# Mutating a minibinder against a DUF5004 domain-containing protein

The starting design is a 65-residue minibinder, and its target is a DUF5004 domain-containing protein from Flavobacteriaceae.

Target sequence: MKIRFNSISWLGVVMFGLVGCNSDNEIECPEDYTGALAATEEKMVGEWLLTAIVSEEEIDLTDDSEENPSTDIYAQYSDCQRDGAYTFSSNRGYTFEQGLRASGCERQVDLAGTWQLASNTISLVGSCNIQNLAIEFNEDSSAFNFSEVFNVTNVQGATVQTEVTFTYTKQ

Starting binder: QPDYPFALIVDEMEFDEETQTYTLKTKKGNTITFSKENYVEDDDGNIYVKPSPEDGYSDLSITLR

Co-folded model of the target and the binder:
Amino acid sequence: MKIRFNSISWLGVVMFGLVGCNSDNEIECPEDYTGALAATEEKMVGEWLLTAIVSEEEIDLTDDSEENPSTDIYAQYSDCQRDGAYTFSSNRGYTFEQGLRASGCERQVDLAGTWQLASNTISLVGSCNIQNLAIEFNEDSSAFNFSEVFNVTNVQGATVQTEVTFTYTKQ
Amino acid sequence: QPDYPFALIVDEMEFDEETQTYTLKTKKGNTITFSKENYVEDDDGNIYVKPSPEDGYSDLSITLR
Repeated sequence: MKIRFNSISWLGVVMFGLVGCNSDNEIECPEDYTGALAATEEKMVGEWLLTAIVSEEEIDLTDDSEENPSTDIYAQYSDCQRDGAYTFSSNRGYTFEQGLRASGCERQVDLAGTWQLASNTISLVGSCNIQNLAIEFNEDSSAFNFSEVFNVTNVQGATVQTEVTFTYTKQ
Repeated sequence: QPDYPFALIVDEMEFDEETQTYTLKTKKGNTITFSKENYVEDDDGNIYVKPSPEDGYSDLSITLR
């Protein structure tokens, strides 16, 4: 029994067994976002390409004969790993693509769903998931970034915990 | 070069009985809510969230890239 979270508040959920059916086992996917965009959402509409990945700690991700740790993760990625692209549409549709714009990639990521932007949080619904990401726009809204703390595995197989910031630039 | 070298760190995770979903919260306060069938735990206790049940595991990075 390994518990990786500090949460112990799982207790007591069994009390909801008031119905004789297995309704508590039913899987429900989140509903799509609909309706007209708010004025503050209109700047999101367009195509955004990944242009920077910066870590706070130096990480070596290149499989070469030299140890060259760097905070510039983007420069260490192949074209297939760094061709990520978000497209947000005024009908609230989004796509995310990776490994599709560069040629000859062995892995492709192709996601679609619906989006909402409120209080500098982008919400993405798709594949029975909701993701809420805090984002920051630059001064003229020509780019946004988001950050998260990851355990990053370097080319030696060692784990480094660091904040990583991804920047997407509007095309 | 690793396929995707970033693993999220889960600070909190809660389960919603009505929707049969987990919500995890990351160190920066970002959240991901996913159906219980997309939840995978390996033998070492690492948690993965799939885009769908058919895809096998995928790191959470598919959306935090």

The binder pairs with two target strands through backbone hydrogen bonds. Its first strand and the preceding loop run along target Asn151 and Thr153, while its third strand follows target Ile130 and Asn132. Binder Phe6 lies among target Tyr77, Phe150, Val152, Val164 and Phe166, and binder Lys28 forms a salt bridge with target Glu163.

All structures and effects on binding here come from a prediction model, and none is measured. Each step starts from the parent, the best design so far. Mutated residues always belong to the binder, and the residues they contact belong to the target.

## Step 1: asparagine in place of Thr19, phenylalanine in place of Ile47

Loop residue Thr19 grazes target Glu26 and Glu28, and Ile47, in the fifth strand, rests against target Phe5. The modelled interface is essentially unchanged, so the parent stays. Neither replacement keeps a lasting contact, suggesting that the old ones contribute little.

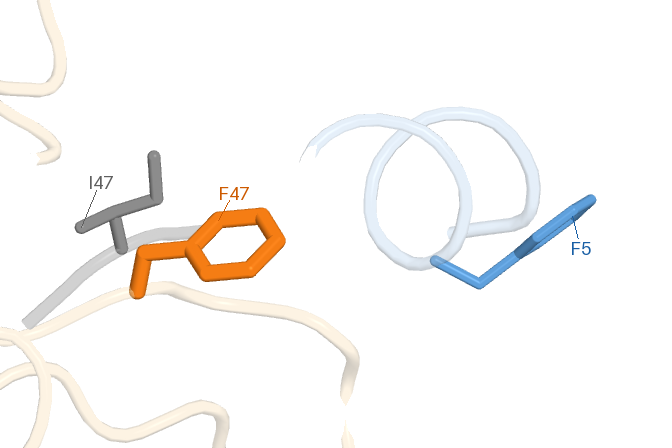
Phenylalanine in place of binder Ile47 near target Phe5, with the old side chain gray, the new one orange and target residues blue. These views use one predicted model apiece and draw its polar contacts as dashes; the text counts only contacts that most of the models share.

## Step 2: methionine in place of Ile32, valine in place of Asn46

Ile32 leans on target Gln131 from the third strand, while Asn46 has no persistent partner. This pair makes no real difference to the modelled interface and is dropped. Met32 meets the same glutamine and Val46 gains nothing. The binder repositions and its Arg65 loses hydrogen bonds to target Gln98 and Tyr168, apparently at little cost.

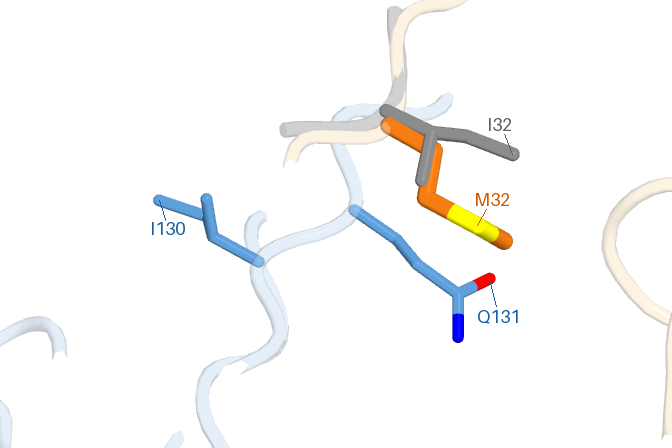
Methionine in place of binder Ile32, with target Ile130 and Gln131.

## Step 3: serine in place of Ala7, tyrosine in place of Asp59

Ala7 shares a backbone hydrogen bond with target Asn151, and Asp59, in the sixth strand, makes no regular contact. The modelled interface improves, and both mutations carry forward.

Ser7 keeps the backbone bond, and Tyr59 reaches target Phe5. As the binder resettles, its Ile9 gains a backbone bond with target Val149. Aromatic packing or the longer strand pairing could be responsible, but neither mutation is tested alone.

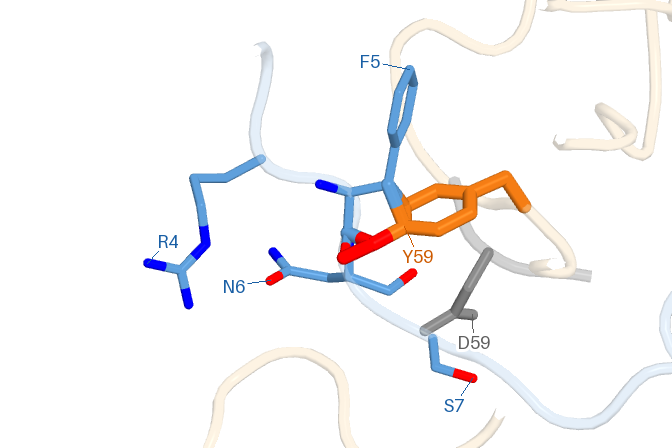
Tyrosine in place of binder Asp59, with target Arg4, Phe5, Asn6 and Ser7.

## Step 4: isoleucine in place of Thr33

Thr33, in the third strand, pairs with target Ile130 through its backbone. With this single mutation the modelled interface improves, giving a new parent.

Ile33 retains the bond and adds side-chain contact with Ile130. Both binder residues are beta-branched and suit a strand, but isoleucine offers a larger, fully nonpolar surface to a hydrophobic neighbor, which probably explains the gain. The binder also moves, taking its Tyr59 off target Phe5.

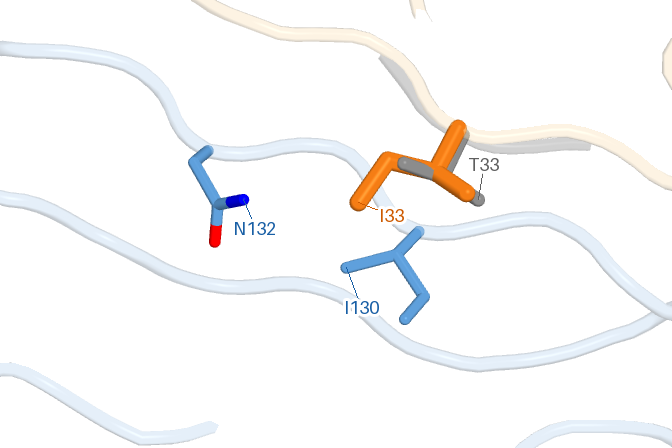
Isoleucine in place of binder Thr33, with target Ile130 and Asn132.

## Step 5: leucine in place of Phe6

At the start of the first strand, Phe6 now touches target Leu61, Phe150, Val152 and Val164. The modelled interface holds level, and phenylalanine stays. Leu6 keeps Phe150 and Val152 and picks up Leu11 as the binder moves. In this parent, a smaller hydrophobic side chain seems adequate.

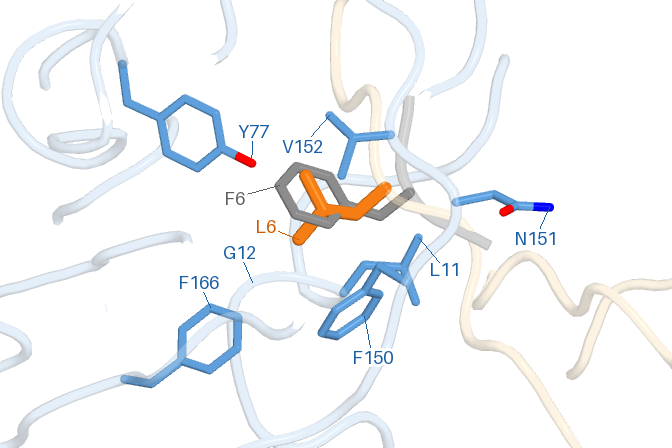
Leucine in place of binder Phe6, with target residues including Leu11, Phe150 and Val152.

## Step 6: aspartate in place of both Ile9 and Pro51

Ile9 bonds to the backbone of target Val149 and lies against Val149, Phe150, Asn151 and Gln161. Loop residue Pro51 touches target Trp10 and Leu111 and makes a backbone bond to Asn129. The modelled interface deteriorates, and the pair is discarded.

Asp9 hydrogen-bonds to Gln161 but loses Val149 and Phe150, along with the backbone pairing. Asp51 loses Trp10. Putting charges against these nonpolar surfaces is a plausible cause, though the blame cannot be divided.

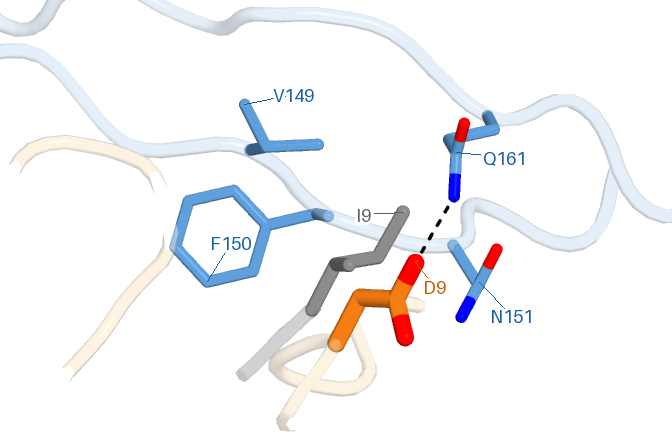
Aspartate in place of binder Ile9, with target Val149, Phe150, Asn151 and Gln161.

## Step 7: phenylalanine in place of Tyr4, glutamate in place of Pro5, alanine in place of Ser7, proline in place of Thr63

In the N-terminal loop, Tyr4 touches target Leu11 and Val13, while Pro5 touches Phe5 and pairs with Thr153. Ser7 pairs with target Asn151, which Thr63 just brushes. Together these mutations make the modelled interface deteriorate, and none is kept.

Phe4 moves to target Phe5, Glu5 hydrogen-bonds to Tyr77, and Pro63 has no stable partner. Positions 5 and 7 keep their backbone bonds, but binder Ile9 loses its bond with target Val149. That shortened pairing may matter, as may a proline in the sixth strand.

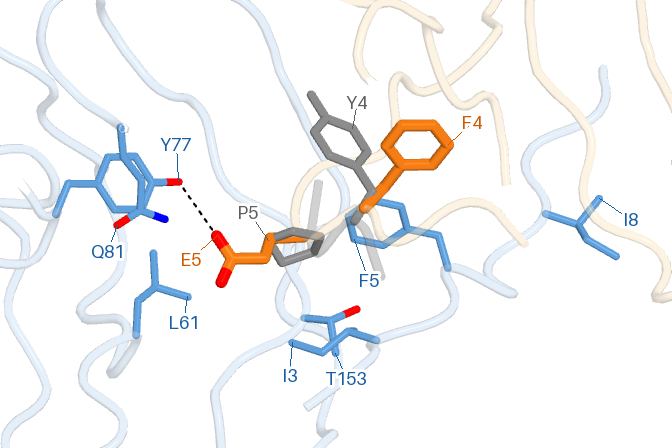
Glutamate in place of binder Pro5 and phenylalanine in place of Tyr4, with target residues including Phe5, Tyr77 and Thr153.

## Step 8: valine in place of Pro2, aspartate in place of Pro5, leucine in place of Pro51, proline in place of Gly56

All four positions are in loops. Pro2 skims target Ile3, Pro5 meets Phe5 and Thr153, Pro51 meets Trp10, Leu111 and Asn129, and Gly56 has no regular partner. Here the modelled interface improves, and the whole set enters the parent.

Val2 lies against target Val109 and makes a backbone bond to Gln98. Asp5 keeps the Thr153 pairing, Leu51 keeps only Leu111, and Pro56 stays clear. The binder's Gln1 now engages target Phe166 and Tyr168, and its Asp3 hydrogen-bonds to Tyr77. Removing the N-terminal prolines may let this segment settle onto the target, although this step isolates no mutation.

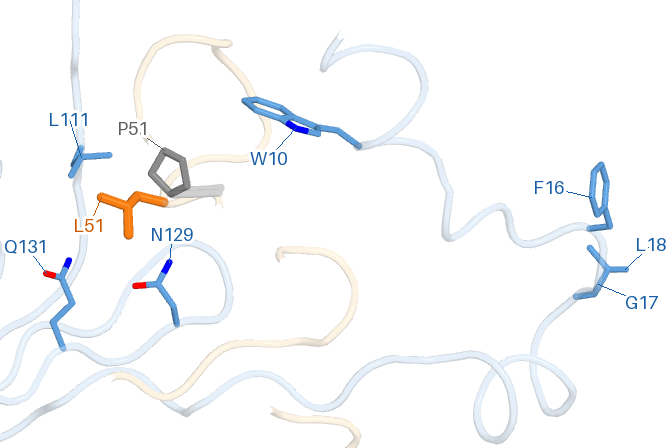
Leucine in place of binder Pro51, with target residues including Trp10, Leu111 and Asn129.

## Step 9: tyrosine in place of Ile33

Ile33 contacts target Ile130 through both backbone and side chain. The modelled interface neither improves nor deteriorates, so isoleucine remains. Tyr33 preserves both interactions and also reaches target Pro30. Covering Ile130 seems to be what counts, with no evident reward for extra bulk.

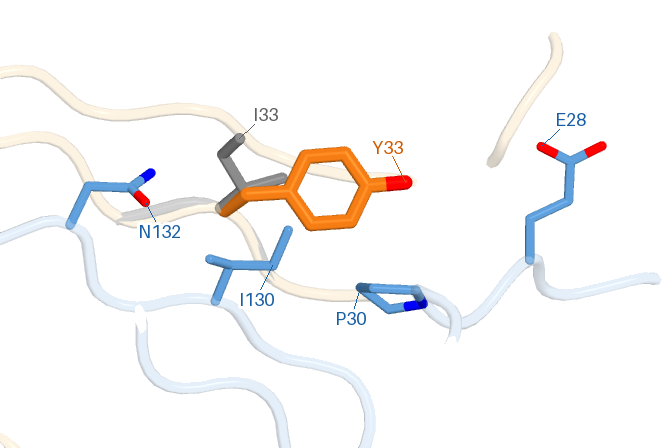
Tyrosine in place of binder Ile33, with target Glu28, Pro30, Ile130 and Asn132.

## Step 10: proline in place of Asp5

Asp5 is held to target Thr153 by a backbone bond. Restoring the starting residue makes the modelled interface deteriorate, so aspartate stays.

Pro5 keeps that bond and adds contact with target Leu61 and Tyr77. However, binder Gln1 loses Phe166 and Tyr168, and Val2 loses its bond to Gln98. Position 5 appears to matter through how it sets up the N-terminus.

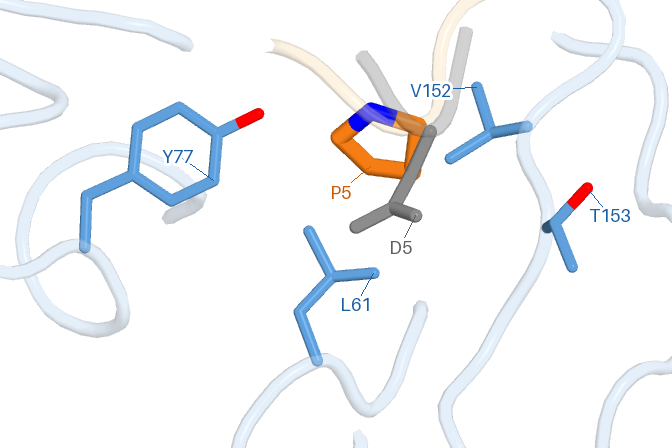
Proline in place of binder Asp5, with target Leu61, Tyr77, Val152 and Thr153.

## Step 11: phenylalanine in place of Leu8, isoleucine in place of Glu54

Leu8 sits against target Glu148 and Phe150 in the first strand, and loop residue Glu54 makes no lasting contact. The modelled interface comes out about even, leaving the parent in place. Phe8 has the same partners and Ile54 finds none. Binder Ile9 loses its backbone bond with target Val149, so that loss is not always costly.

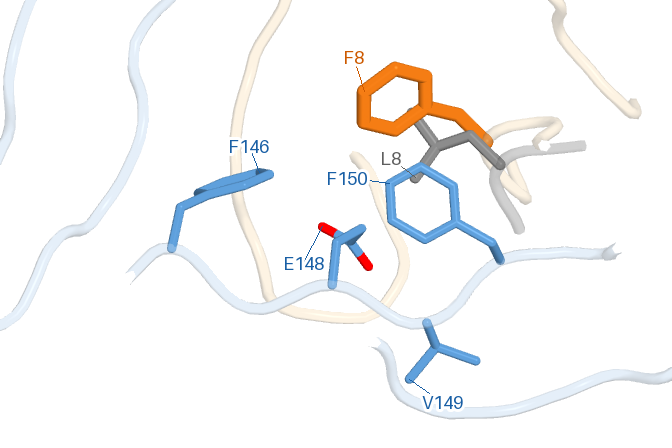
Phenylalanine in place of binder Leu8, with target Phe146, Glu148, Val149 and Phe150.

## Step 12: methionine in place of Phe6, lysine in place of Glu18, tyrosine in place of Val40, asparagine in place of Leu51

Phe6 now nestles among target Phe150, Val152, Val164 and Phe166, and Leu51 touches Leu111. Glu18 and Val40 have no consistent partners. The modelled interface deteriorates, and the set is rejected.

Met6 loses Phe166, Lys18 grazes Asn25 and Glu26, Tyr40 stays clear, and Asn51 keeps Leu111 while adding a backbone bond to Asn129. The binder moves, and its Gln1 and Asp3 lose their hydrogen bonds. A loosened N-terminus is a likely cause, whichever mutation produces it.

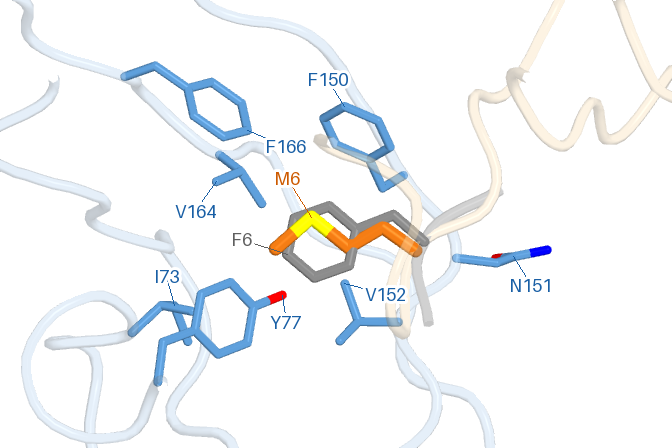
Methionine in place of binder Phe6, with target residues including Phe150, Val152, Val164 and Phe166.

## Step 13: glutamate in place of Gln1, tyrosine in place of Phe6

Gln1 lies on target Phe166 and hydrogen-bonds to Tyr168, while Phe6 occupies the hydrophobic patch around Phe150. With this pair the modelled interface deteriorates, and the parent stands.

Glu1 only skims target Ser78 and Glu106, and binder Val2 loses its partners. Tyr6 hydrogen-bonds to Tyr77 but gives up Val164 and Phe166. Either the new charge or the added hydroxyl could be unsettling this region.

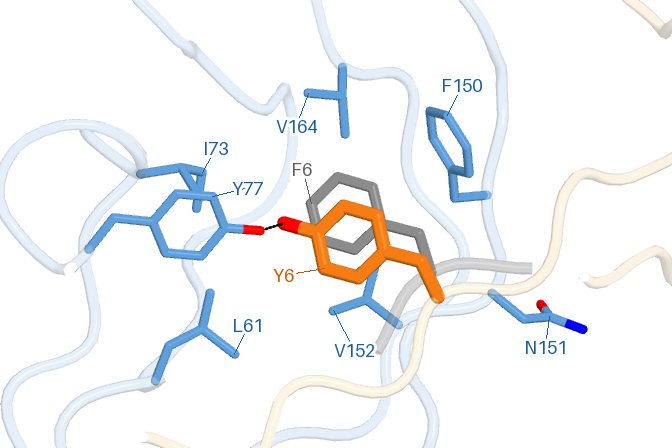
Tyrosine in place of binder Phe6, with target residues including Tyr77, Phe150, Val152 and Val164.

## Step 14: valine in place of Asp5

Asp5 pairs with the backbone of target Thr153. The modelled interface deteriorates, so aspartate is retained.

Val5 loses that pairing and only brushes Asn151, Val152 and Thr153. As with proline, binder Gln1 and Val2 lose their hydrogen bonds. Since proline keeps the Thr153 bond, the disturbed N-terminus is the likelier shared cause.

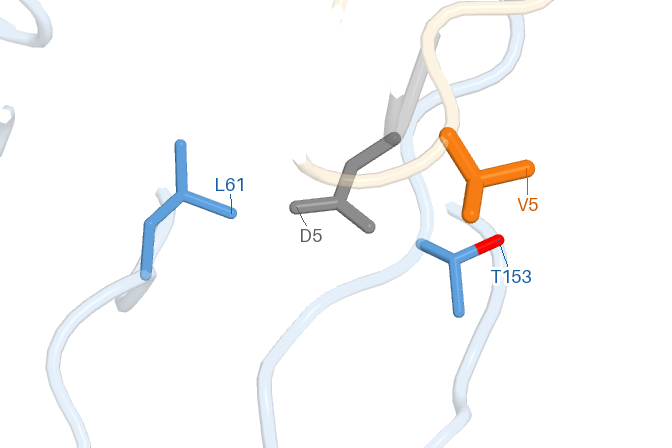
Valine in place of binder Asp5, with target Leu61 and Thr153.

## Step 15: methionine in place of Asp42, aspartate in place of Ser58

Asp42, in the fourth strand, has no regular partner, and loop residue Ser58 lightly touches target Val109, Asp110 and Leu111. These mutations cause the modelled interface to deteriorate and are left behind.

Met42 gains nothing, while Asp58 presses against Val109 and Leu111. A carboxylate beside nonpolar residues and near Asp110 may be unfavorable. Binder Asp3 also loses its bond to target Tyr77.

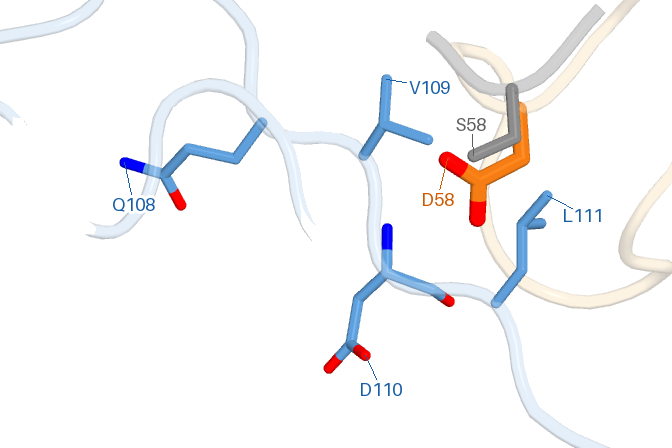
Aspartate in place of binder Ser58, with target Gln108, Val109, Asp110 and Leu111.

## Step 16: tyrosine in place of Phe6, lysine in place of Glu54

Phe6 contacts target Phe150, Val152, Val164 and Phe166, whereas Glu54 has no fixed partner. The modelled interface deteriorates, and neither mutation is kept.

Tyr6 retains those neighbors and hydrogen-bonds to Tyr77, Lys54 stays clear, and binder Asp3 loses target Phe166. The contacts explain little here, though the cost of burying a hydroxyl is one possibility.

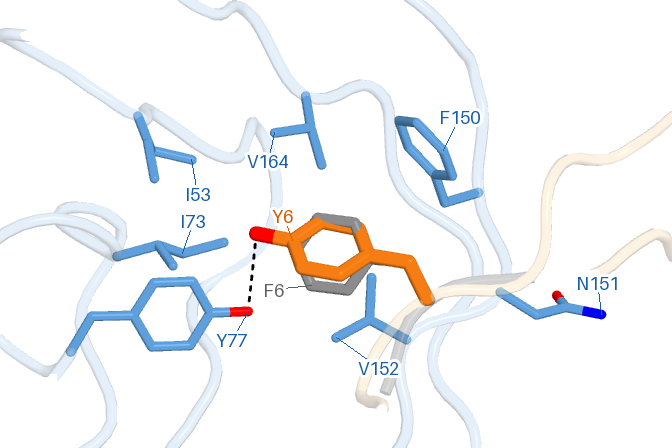
Tyrosine in place of binder Phe6, with target residues including Ile73, Tyr77, Phe150 and Val164.

## Step 17: valine in place of Asp3, leucine in place of Phe6

Asp3 hydrogen-bonds to target Tyr77 and touches Phe166, which Phe6 also reaches. Under these mutations the modelled interface deteriorates, so the parent is unchanged.

Val3 meets Phe150 and Phe166 but has no polar side chain for Tyr77, and Leu6 loses Val164 and Phe166. Leucine was neutral in step 5, so the cost may come from losing Asp3, or from the rearranged N-terminus now needing the larger ring.

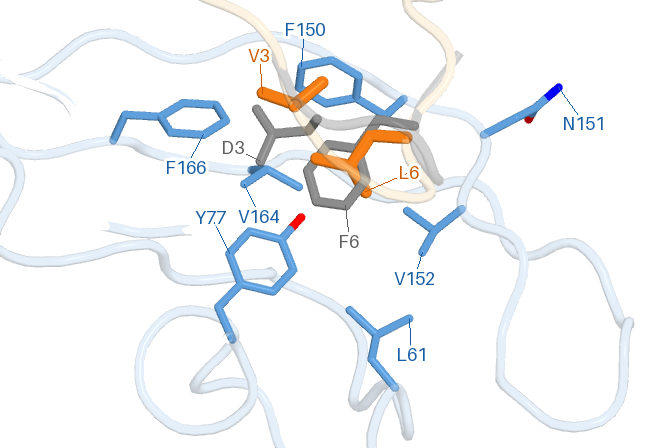
Leucine in place of binder Phe6 and valine in place of Asp3, with target residues including Tyr77, Phe150 and Phe166.

## Step 18: tyrosine in place of Phe6, alanine in place of Ile9

Phe6 sits in its hydrophobic patch, and Ile9 spans target Val149, Phe150, Asn151 and Gln161. The modelled interface deteriorates, and the pair is dropped.

Ala9 keeps only Val149, including the backbone bond. Tyr6 bonds to Tyr77 and loses Val164, while binder Asp3 loses Tyr77 and Phe166. Reduced packing at position 9 and competition for Tyr77 are both plausible causes.

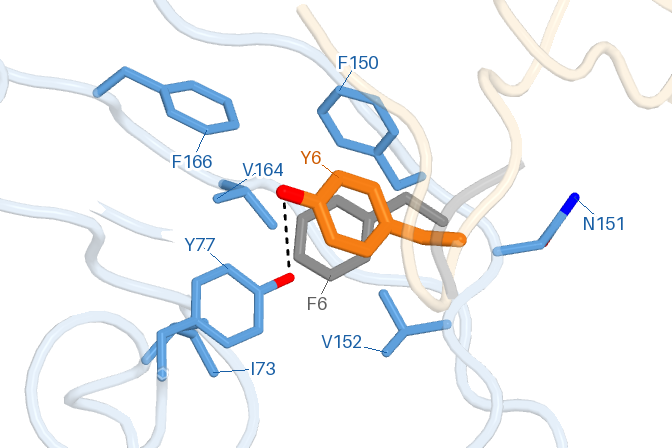
Tyrosine in place of binder Phe6, with target residues including Tyr77, Phe150, Val164 and Phe166.

## The resulting design

The best design comes from step 8 and carries Val2, Asp5, Ser7, Ile33, Leu51, Pro56 and Tyr59. Its modelled interface is confidently predicted and improves greatly on the start.

Final binder: QVDYDFSLIVDEMEFDEETQTYTLKTKKGNTIIFSKENYVEDDDGNIYVKLSPEDPYSYLSITLR

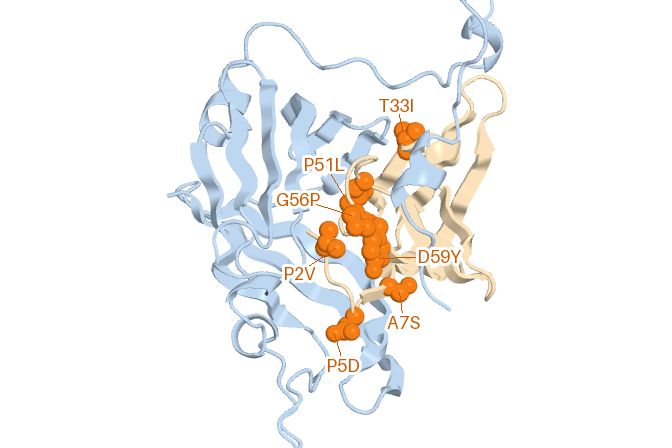
The final complex, with the target pale blue, the binder pale orange and side chains that differ from the start as orange spheres.

## What this target wants from a binder

The predictions favor backbone pairing along two target strands: binder positions 5, 7 and 9 against target Thr153, Asn151 and Val149, and positions 31, 33 and 35 against Asn132, Ile130 and Cys128. Binder Thr26 and Asn30 also hydrogen-bond to target Glu148, and Lys28 pairs with Glu163, though none of these is varied.

The clearest side-chain preferences come from single mutations. Binder position 33 favors a sizeable hydrophobic group over target Ile130, with isoleucine beating threonine and tyrosine doing about as well. In the final design, position 5 favors aspartate over proline or valine, apparently because it helps binder Gln1, Val2 and Asp3 stay seated against target Tyr168, Gln98 and Tyr77.

Combined mutations give less certain guidance. They favor phenylalanine at binder position 6, against target Phe150, Val152, Val164 and Phe166, and isoleucine at position 9, with Gln1 and Asp3 left intact. They argue against tyrosine at 6, aspartate or alanine at 9, and aspartate at 58. Above all, the predictions caution against gaining a local contact at the expense of the binder's N-terminal anchoring.